A binder for this site on the ribonuclease VapC faces a mixed chemical problem. Helices present aromatic and aliphatic side chains that are best shielded from water, yet among them lie charged residues and loops with exposed backbone, which need polar partners if they are buried. The binder here is an antibody Fv.

Target sequence: MTRPIIDASVALNWFLSSEHTPASLALLETEHIRAPDILTAEVRGVLRSLASTGDISTVVLSAMERRLGLLAIETLPSDPHLKEAYRLAQILSEPIYSCIYLALAMATDAPLVTSDRRFYSAVRRVGATGGQVRFVGEEV

Starting Fv: VH: EVQLVESGGGLVQPGGSLRLSCAASGYTLRYYWVHWVRQAPGKGLEWIGGILLAQELTIFSPKFKGRFTISADTSKNTAYLQMNSLRAEDTAVYYCARLDSDHVFDYWGQGTLVTVSS VL: DIQMTQSPSSLSASVGDRVTITCRASSSNPSIKVHWYQQKPGKAPKLLIYSNSNLYSGVPSRFSGSRSGTDFTLTISSLQPEDFATYYCQQHYDYPTFGQGTKVEIK

Structure prediction before any mutation:
Amino acid sequence: MTRPIIDASVALNWFLSSEHTPASLALLETEHIRAPDILTAEVRGVLRSLASTGDISTVVLSAMERRLGLLAIETLPSDPHLKEAYRLAQILSEPIYSCIYLALAMATDAPLVTSDRRFYSAVRRVGATGGQVRFVGEEV
Amino acid sequence: EVQLVESGGGLVQPGGSLRLSCAASGYTLRYYWVHWVRQAPGKGLEWIGGILLAQELTIFSPKFKGRFTISADTSKNTAYLQMNSLRAEDTAVYYCARLDSDHVFDYWGQGTLVTVSS
Amino acid sequence: DIQMTQSPSSLSASVGDRVTITCRASSSNPSIKVHWYQQKPGKAPKLLIYSNSNLYSGVPSRFSGSRSGTDFTLTISSLQPEDFATYYCQQHYDYPTFGQGTKVEIK
């Protein structure tokens, strides 16, 4: 069992329908997925931003937040990985928050599964990190 | 092609129960919100509630919570509206509709008529 | 909860007329978005305009939508014979709620 690390882009596909929703739900339903403990805050932040702009309703937001709180996702501490995340952010020219997910994946010898094509491509181009990332629904 | 087809309407006495079906084709119902909207004869549209089956989410208008329930069956690609303790004012055409990412109802069924009278 | 008060409830117009239908929201919240539907007798509603002003695919360009404060407007620039129908606005800020409808009849 690989026990993949997922990021917020994958988790958001559970609630906001996209072409990657089927593969993202398959991970939730069939894998022992893990994430850094910042995942829930990041997902809630995106959903609340959508509600504040009127892109989702406040009733839907409340239901999604309740469901998110009930999901049994294994979370791991982010704090031990912040120093490495800063280093990766500089190497990759990517935001620190995205690199926390990558740093955790590297520290646990697990793949990071993402549905963010831009971040995926950035990580793939660097030899030290390229083997650590998968795109959701794509074969290794 | 996306299609929604309602069925299960008919004549029922006050206090009775009825289950409506919304069969979806051309897409996988499990991944999209499906909503129920009704329209009494000569009246406007009224939202009842909706379901997103993949995440086990159900939302309801406060008016209908408690008497109506919404469910779905992935293997049949079908959503259901269970109506209990029916009253004459529940007489309406019942539509199912799909919600897109902009939270608008982009596909509607043709509706099924429920008549509640003694 | 946000109520939509739609006016007029009905109107009579001739082919070629400019027709304007208004929905007023009970709240000035800038996050309110309004969608417009057309319904012909015995048929399900069809989406025309979404998020105040965006034309849905396949809808003729004579239909347009706009917002000013709490007033949301559907305009038909030159009424055609196929446009005689009932029109509904709908918001979704909290719960989906619909206006009462505007019946557009030929004169």

Every structure and binding outcome below comes from computation, with nothing measured at the bench. Heavy-chain residues carry the prefix H:, light-chain residues L:, and target residues no prefix. Numbering runs sequentially along each chain rather than following an antibody scheme.

At the start, CDR-H1 lies against Ser17, Thr21, Pro22 and Leu25, while CDR-H2 reaches Trp14, Phe15 and the helix running from Val59 to Arg67. CDR-H3 and the light chain meet the stretch from Ser52 to Val59. Each mutant is compared with its parent, the best design up to that point.

The mutation H:A54G, in CDR-H2, gives a predicted loss. The alanine methyl rests on Leu25, whereas glycine makes no lasting contact with the target. The salt bridge from H:Glu56 to Arg67 also disappears. Removing the methyl probably costs both a small hydrophobic contact and some loop rigidity, so the parent keeps alanine.

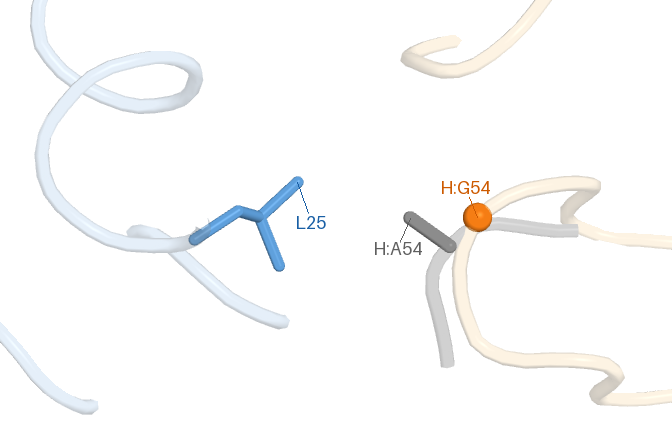
H:A54G beside Leu25, with the old side chain in gray, the new residue in orange and the target in blue. Dashes in these pictures mark polar contacts in a single prediction; some don't hold up in repeat predictions, and the text doesn't count them.

With H:I59S, also in CDR-H2, the modelled interface deteriorates sharply. Isoleucine packs against Val59, a natural pairing of branched hydrocarbons. With serine, the model cannot place the binder with confidence, so no new contacts can be described. A short, polar side chain is presumably a poor cover for this valine, and the mutant is dropped.

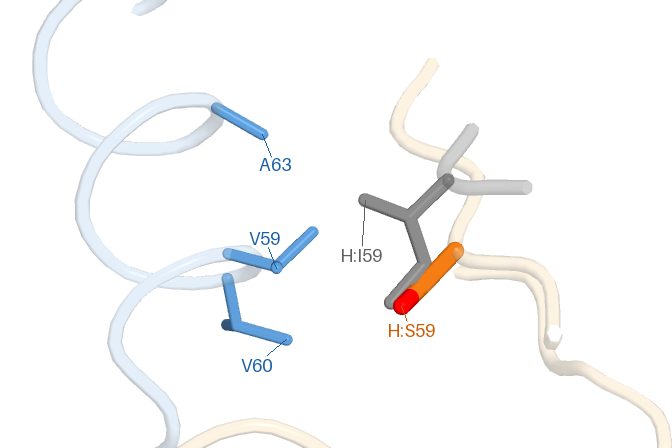
H:I59S with Val59, Val60 and Ala63.

The double mutant H:R30L with H:L52Y is more likely to bind, by the model. In CDR-H1, H:Arg30 gives up a salt bridge to Glu29, and the leucine finds no steady partner. In CDR-H2, H:Leu52 only grazes Trp14 and Phe15, whereas tyrosine packs against both and hydrogen bonds to the Trp14 backbone. An aromatic ring with a polar tip suits such a surface, making tyrosine the plausible source of the gain, although the mutations are not tested apart. Both pass into the new parent.

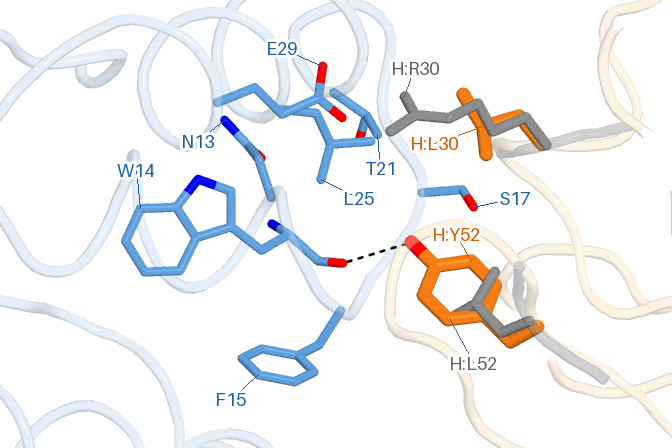
H:L52Y and H:R30L with target residues including Trp14, Phe15 and Glu29.

In CDR-H2, H:Q55W is predicted to be damaging. Glutamine lies against Trp14, Phe15 and Arg67, hydrogen bonding to Arg67 through both side chain and backbone. Tryptophan keeps that packing and extends to Leu25, Leu28 and Leu71, but loses the hydrogen bonds. Its neighbors suffer too: H:Tyr52 leaves Phe15, H:Ala54 leaves Leu25, and H:Glu56 loses its salt bridge. The rigid indole seems to win its contacts by displacing the rest of the loop, and it is not kept.

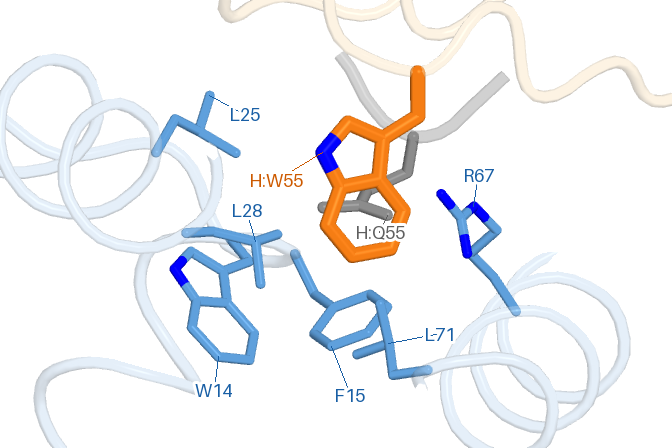
H:Q55W among Trp14, Phe15, Leu25, Leu28, Arg67 and Leu71.

At the same position, H:Q55M brings a large predicted gain. Methionine retains the packing on Trp14, Phe15 and Arg67 and the backbone hydrogen bond to Arg67, while adding Leu28 and Leu71. It gives up the side-chain hydrogen bond of glutamine, but the neighboring contacts survive. Taken together, the variants suggest a hydrophobic pocket that rewards a slim, flexible side chain over either an amide or a bulky ring. This mutant becomes the parent.

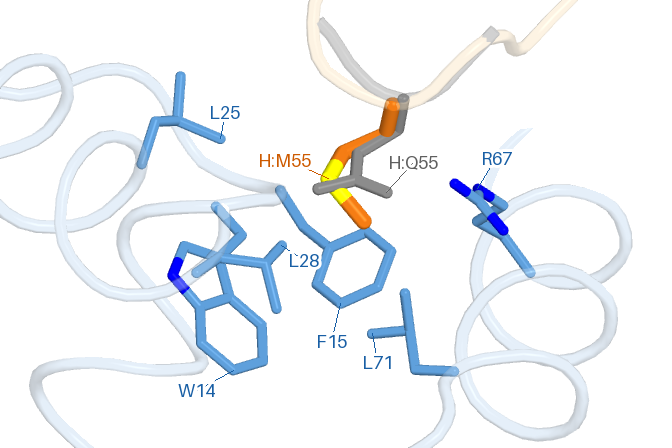
H:Q55M among Trp14, Phe15, Leu25, Leu28, Arg67 and Leu71.

The modelled interface improves with L:P96F, in CDR-L3. Proline has no stable contact with the target, while phenylalanine reaches Ser57 and Val60, the latter already touched by H:Trp33. Nearby, L:Tyr93 shifts its packing from Thr58 to Gly54. The new ring probably fills unused space and buries more of Val60, and it is carried forward.

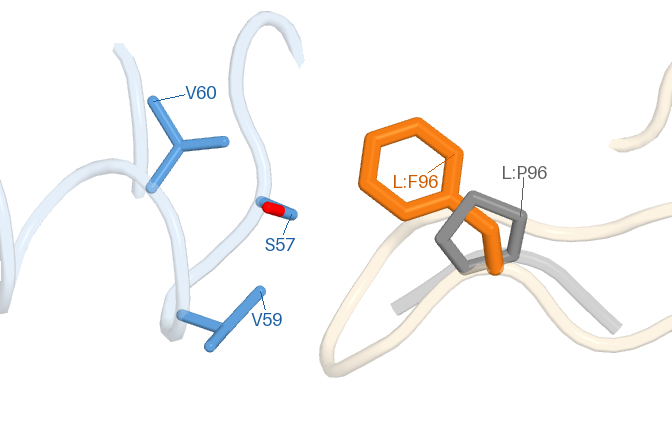
L:P96F with Ser57, Val59 and Val60.

In CDR-L1, L:S31F is predicted to be tolerated, with no clear advantage. Serine hydrogen bonds to the Ser52 backbone and touches Thr53. Phenylalanine keeps only the Thr53 contact, while L:Tyr93 picks up a hydrogen bond to the Ser52 backbone. That exchange may offset the loss, but the ring finds no additional partner. The parent stays as it is.

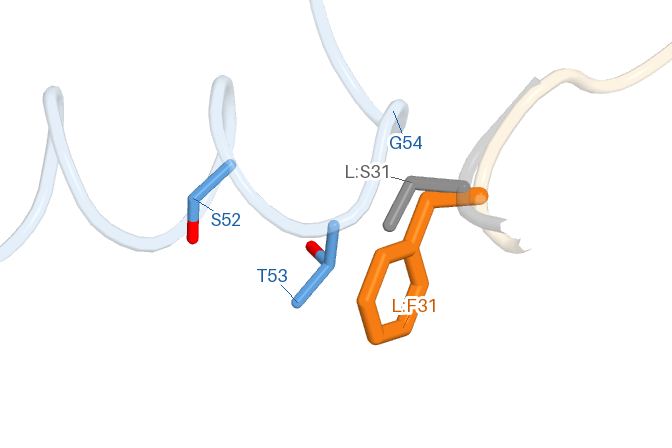
L:S31F with Ser52, Thr53 and Gly54.

A large predicted loss follows H:W33D, in CDR-H1. Tryptophan covers Val60, whereas aspartate has no persistent target contact. H:Glu56 loses Arg67, L:Ser31 leaves Thr53, and L:Tyr93 leaves Gly54. New contacts from H:His103 to the Asp55 backbone and from L:His92 to Ile56 and Ser57 do not compensate. Replacing a broad ring with a small charge probably opens a gap beside a nonpolar surface and unsettles both chains. Tryptophan is retained.

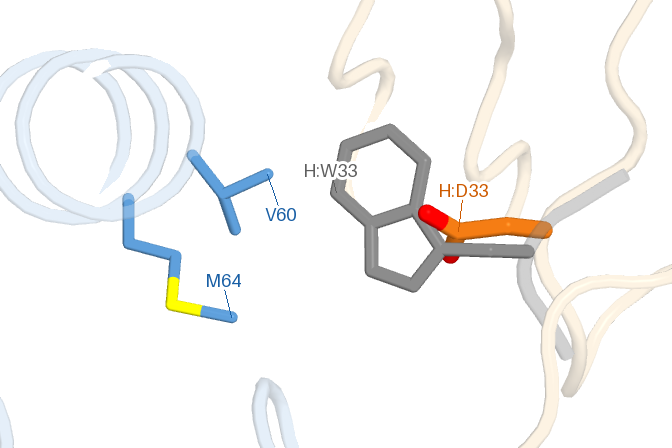
H:W33D with Val60 and Met64.

Back in CDR-L1, L:S31A leaves the modelled interface about as good as the parent's. Alanine still touches Thr53 but lacks the serine hydrogen bond to Ser52, and L:Tyr93 loses its packing on Gly54. Since both a small and a large replacement are tolerated, this position appears to contribute little. Serine remains.

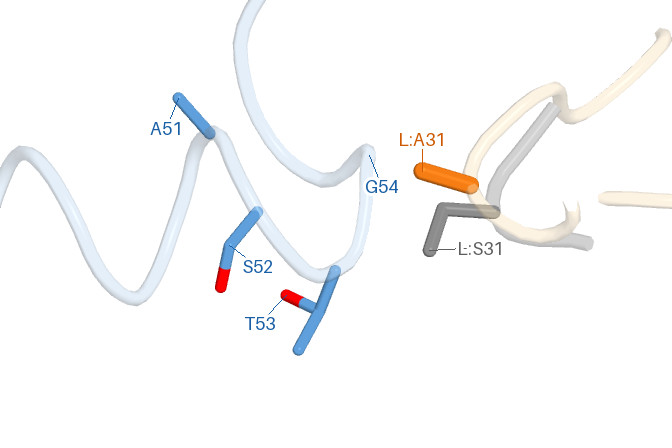
L:S31A with Ala51, Ser52, Thr53 and Gly54.

Combining H:Y52H with L:K33P yields a mutant that is less likely to bind, by the model. Histidine only brushes Trp14, Phe15 and Ser17, lacking the close packing and backbone hydrogen bond of tyrosine. In CDR-L1, proline keeps the lysine's contact with Gly54 but cannot form its salt bridge to Asp55. H:Met55 also slips off Leu28 and Arg67, though L:His92 gains Ser57. Either mutation could account for the loss, and neither is adopted.

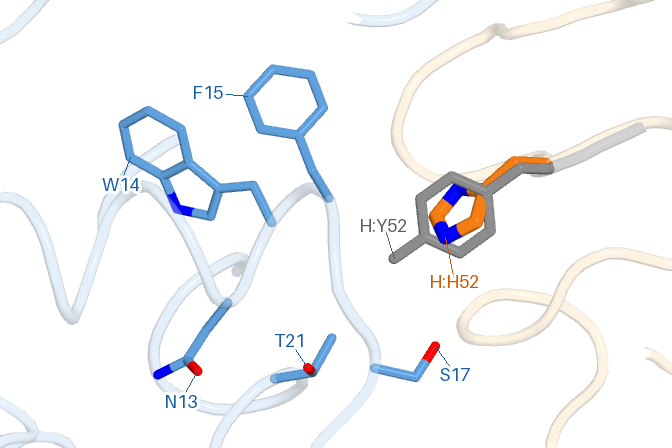
H:Y52H with Asn13, Trp14, Phe15, Ser17 and Thr21.

The pair H:Y52W and L:D94S is predicted to be damaging. Tryptophan preserves the hydrogen bond to the Trp14 backbone and the packing on Phe15, but trades packing on Trp14 for Ser17. In CDR-L3, serine makes the same backbone-to-backbone hydrogen bond with Val59 as aspartate does. The altered ring placement is the more visible suspect, although this pair cannot establish the cause. The parent is unchanged.

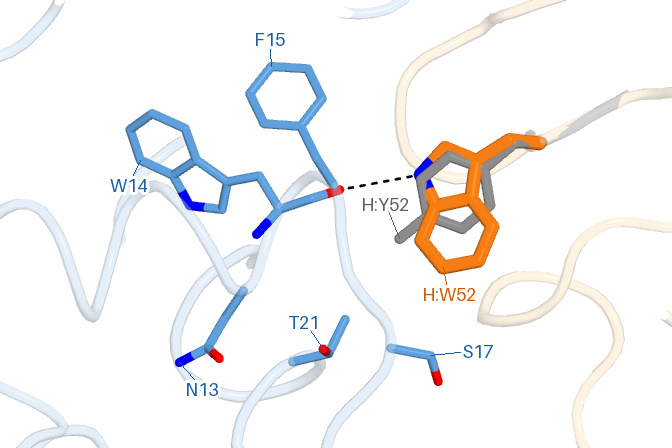
H:Y52W with Asn13, Trp14, Phe15, Ser17 and Thr21.

When L:D94S is paired with H:E56D, the prediction is essentially neutral. L:Ser94 again holds the backbone bond to Val59. The shorter H:Asp56 loses the glutamate's salt bridge to Arg67, while H:Tyr32 gains a contact with Ser17. That bridge thus looks dispensable, and its disappearance is unlikely to explain the earlier losses by itself. The result also adds to the suspicion that tryptophan causes the preceding loss. Neither mutation is taken up.

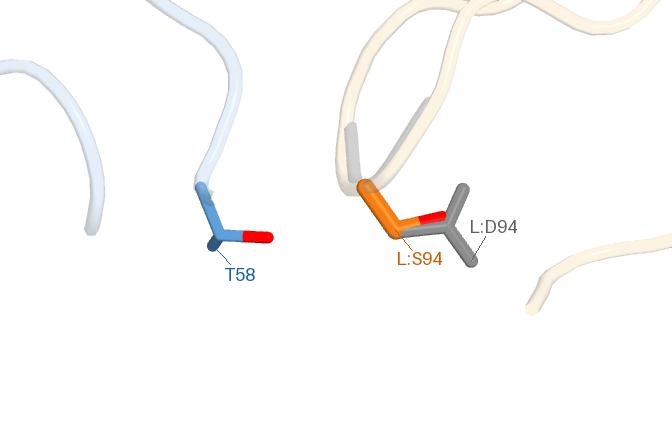
L:D94S beside Thr58.

The modelled interface deteriorates with H:L57Y, in CDR-H2. Leucine sits against Ala63, Met64 and Arg67. Tyrosine keeps these and adds Phe15, but H:Tyr52 loses its packing on Trp14 and H:Glu56 its salt bridge. As with tryptophan at H:55, a larger ring seems to crowd its neighbors, so leucine stays.

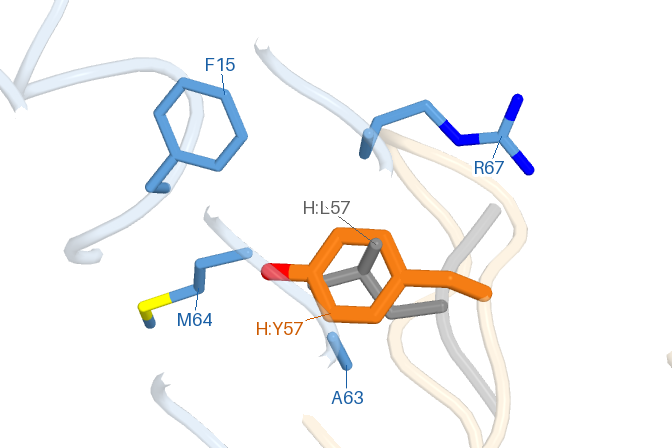
H:L57Y with Phe15, Ala63, Met64 and Arg67.

In CDR-L3, L:Y93F with L:D94Y is predicted to be tolerated, without a clear gain. Like the tyrosine it replaces, L:Phe93 packs on Gly54 and bonds backbone to backbone with Thr58, and it adds a further backbone hydrogen bond to that residue. L:Tyr94 keeps the aspartate's backbone bond to Val59 and gains packing on Thr58. This segment relies largely on its main chain, which may explain its indifference to these side chains. The parent is kept.

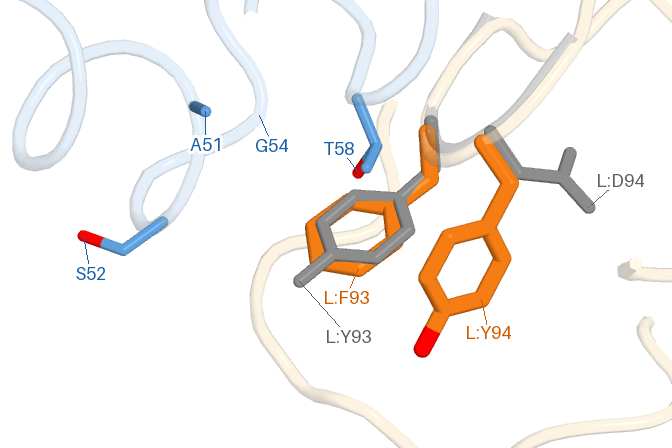
L:Y93F and L:D94Y with Ala51, Ser52, Gly54 and Thr58.

The best design carries H:R30L, H:L52Y, H:Q55M and L:P96F. Its interface is confidently modelled, and it is predicted to be far more likely to bind than the starting Fv.

Final Fv: VH: EVQLVESGGGLVQPGGSLRLSCAASGYTLLYYWVHWVRQAPGKGLEWIGGIYLAMELTIFSPKFKGRFTISADTSKNTAYLQMNSLRAEDTAVYYCARLDSDHVFDYWGQGTLVTVSS VL: DIQMTQSPSSLSASVGDRVTITCRASSSNPSIKVHWYQQKPGKAPKLLIYSNSNLYSGVPSRFSGSRSGTDFTLTISSLQPEDFATYYCQQHYDYFTFGQGTKVEIK

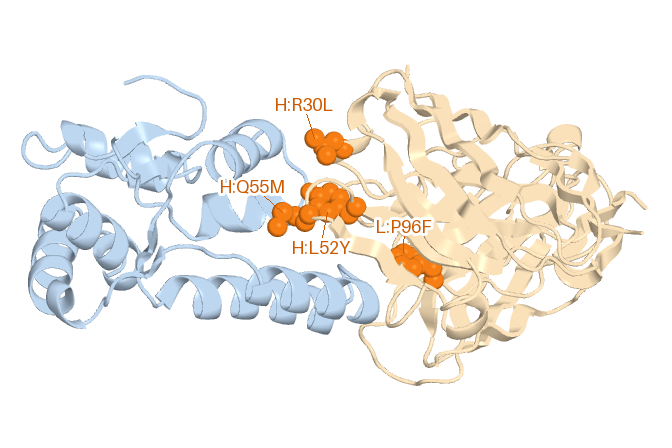
The final complex, with the target in pale blue, the binder in pale orange and the side chains that differ from the start as orange spheres.

For this target, the predictions favor closely fitted hydrophobic cover of two patches. Around Trp14, Phe15, Leu25, Leu28 and Arg67, they favor flexible methionine at H:55, alanine over glycine at H:54, leucine at H:57 and, on evidence from paired mutations, tyrosine at H:52. Over Val59 and Val60, they favor isoleucine at H:59 and aromatic rings at H:33 and L:96. Polar contacts accompany this packing: CDR-L3 pairs with the backbone of Thr58 and Val59, and L:Lys33 meets Asp55, though the value of that bridge is not isolated. The side chains at L:31, L:93 and L:94 appear permissive, and the salt bridges to Glu29 and Arg67 seem expendable. The changes to avoid, by the model, are small polar or charged replacements over the valines, and oversized rings in CDR-H2 that gain contacts at their neighbors' expense.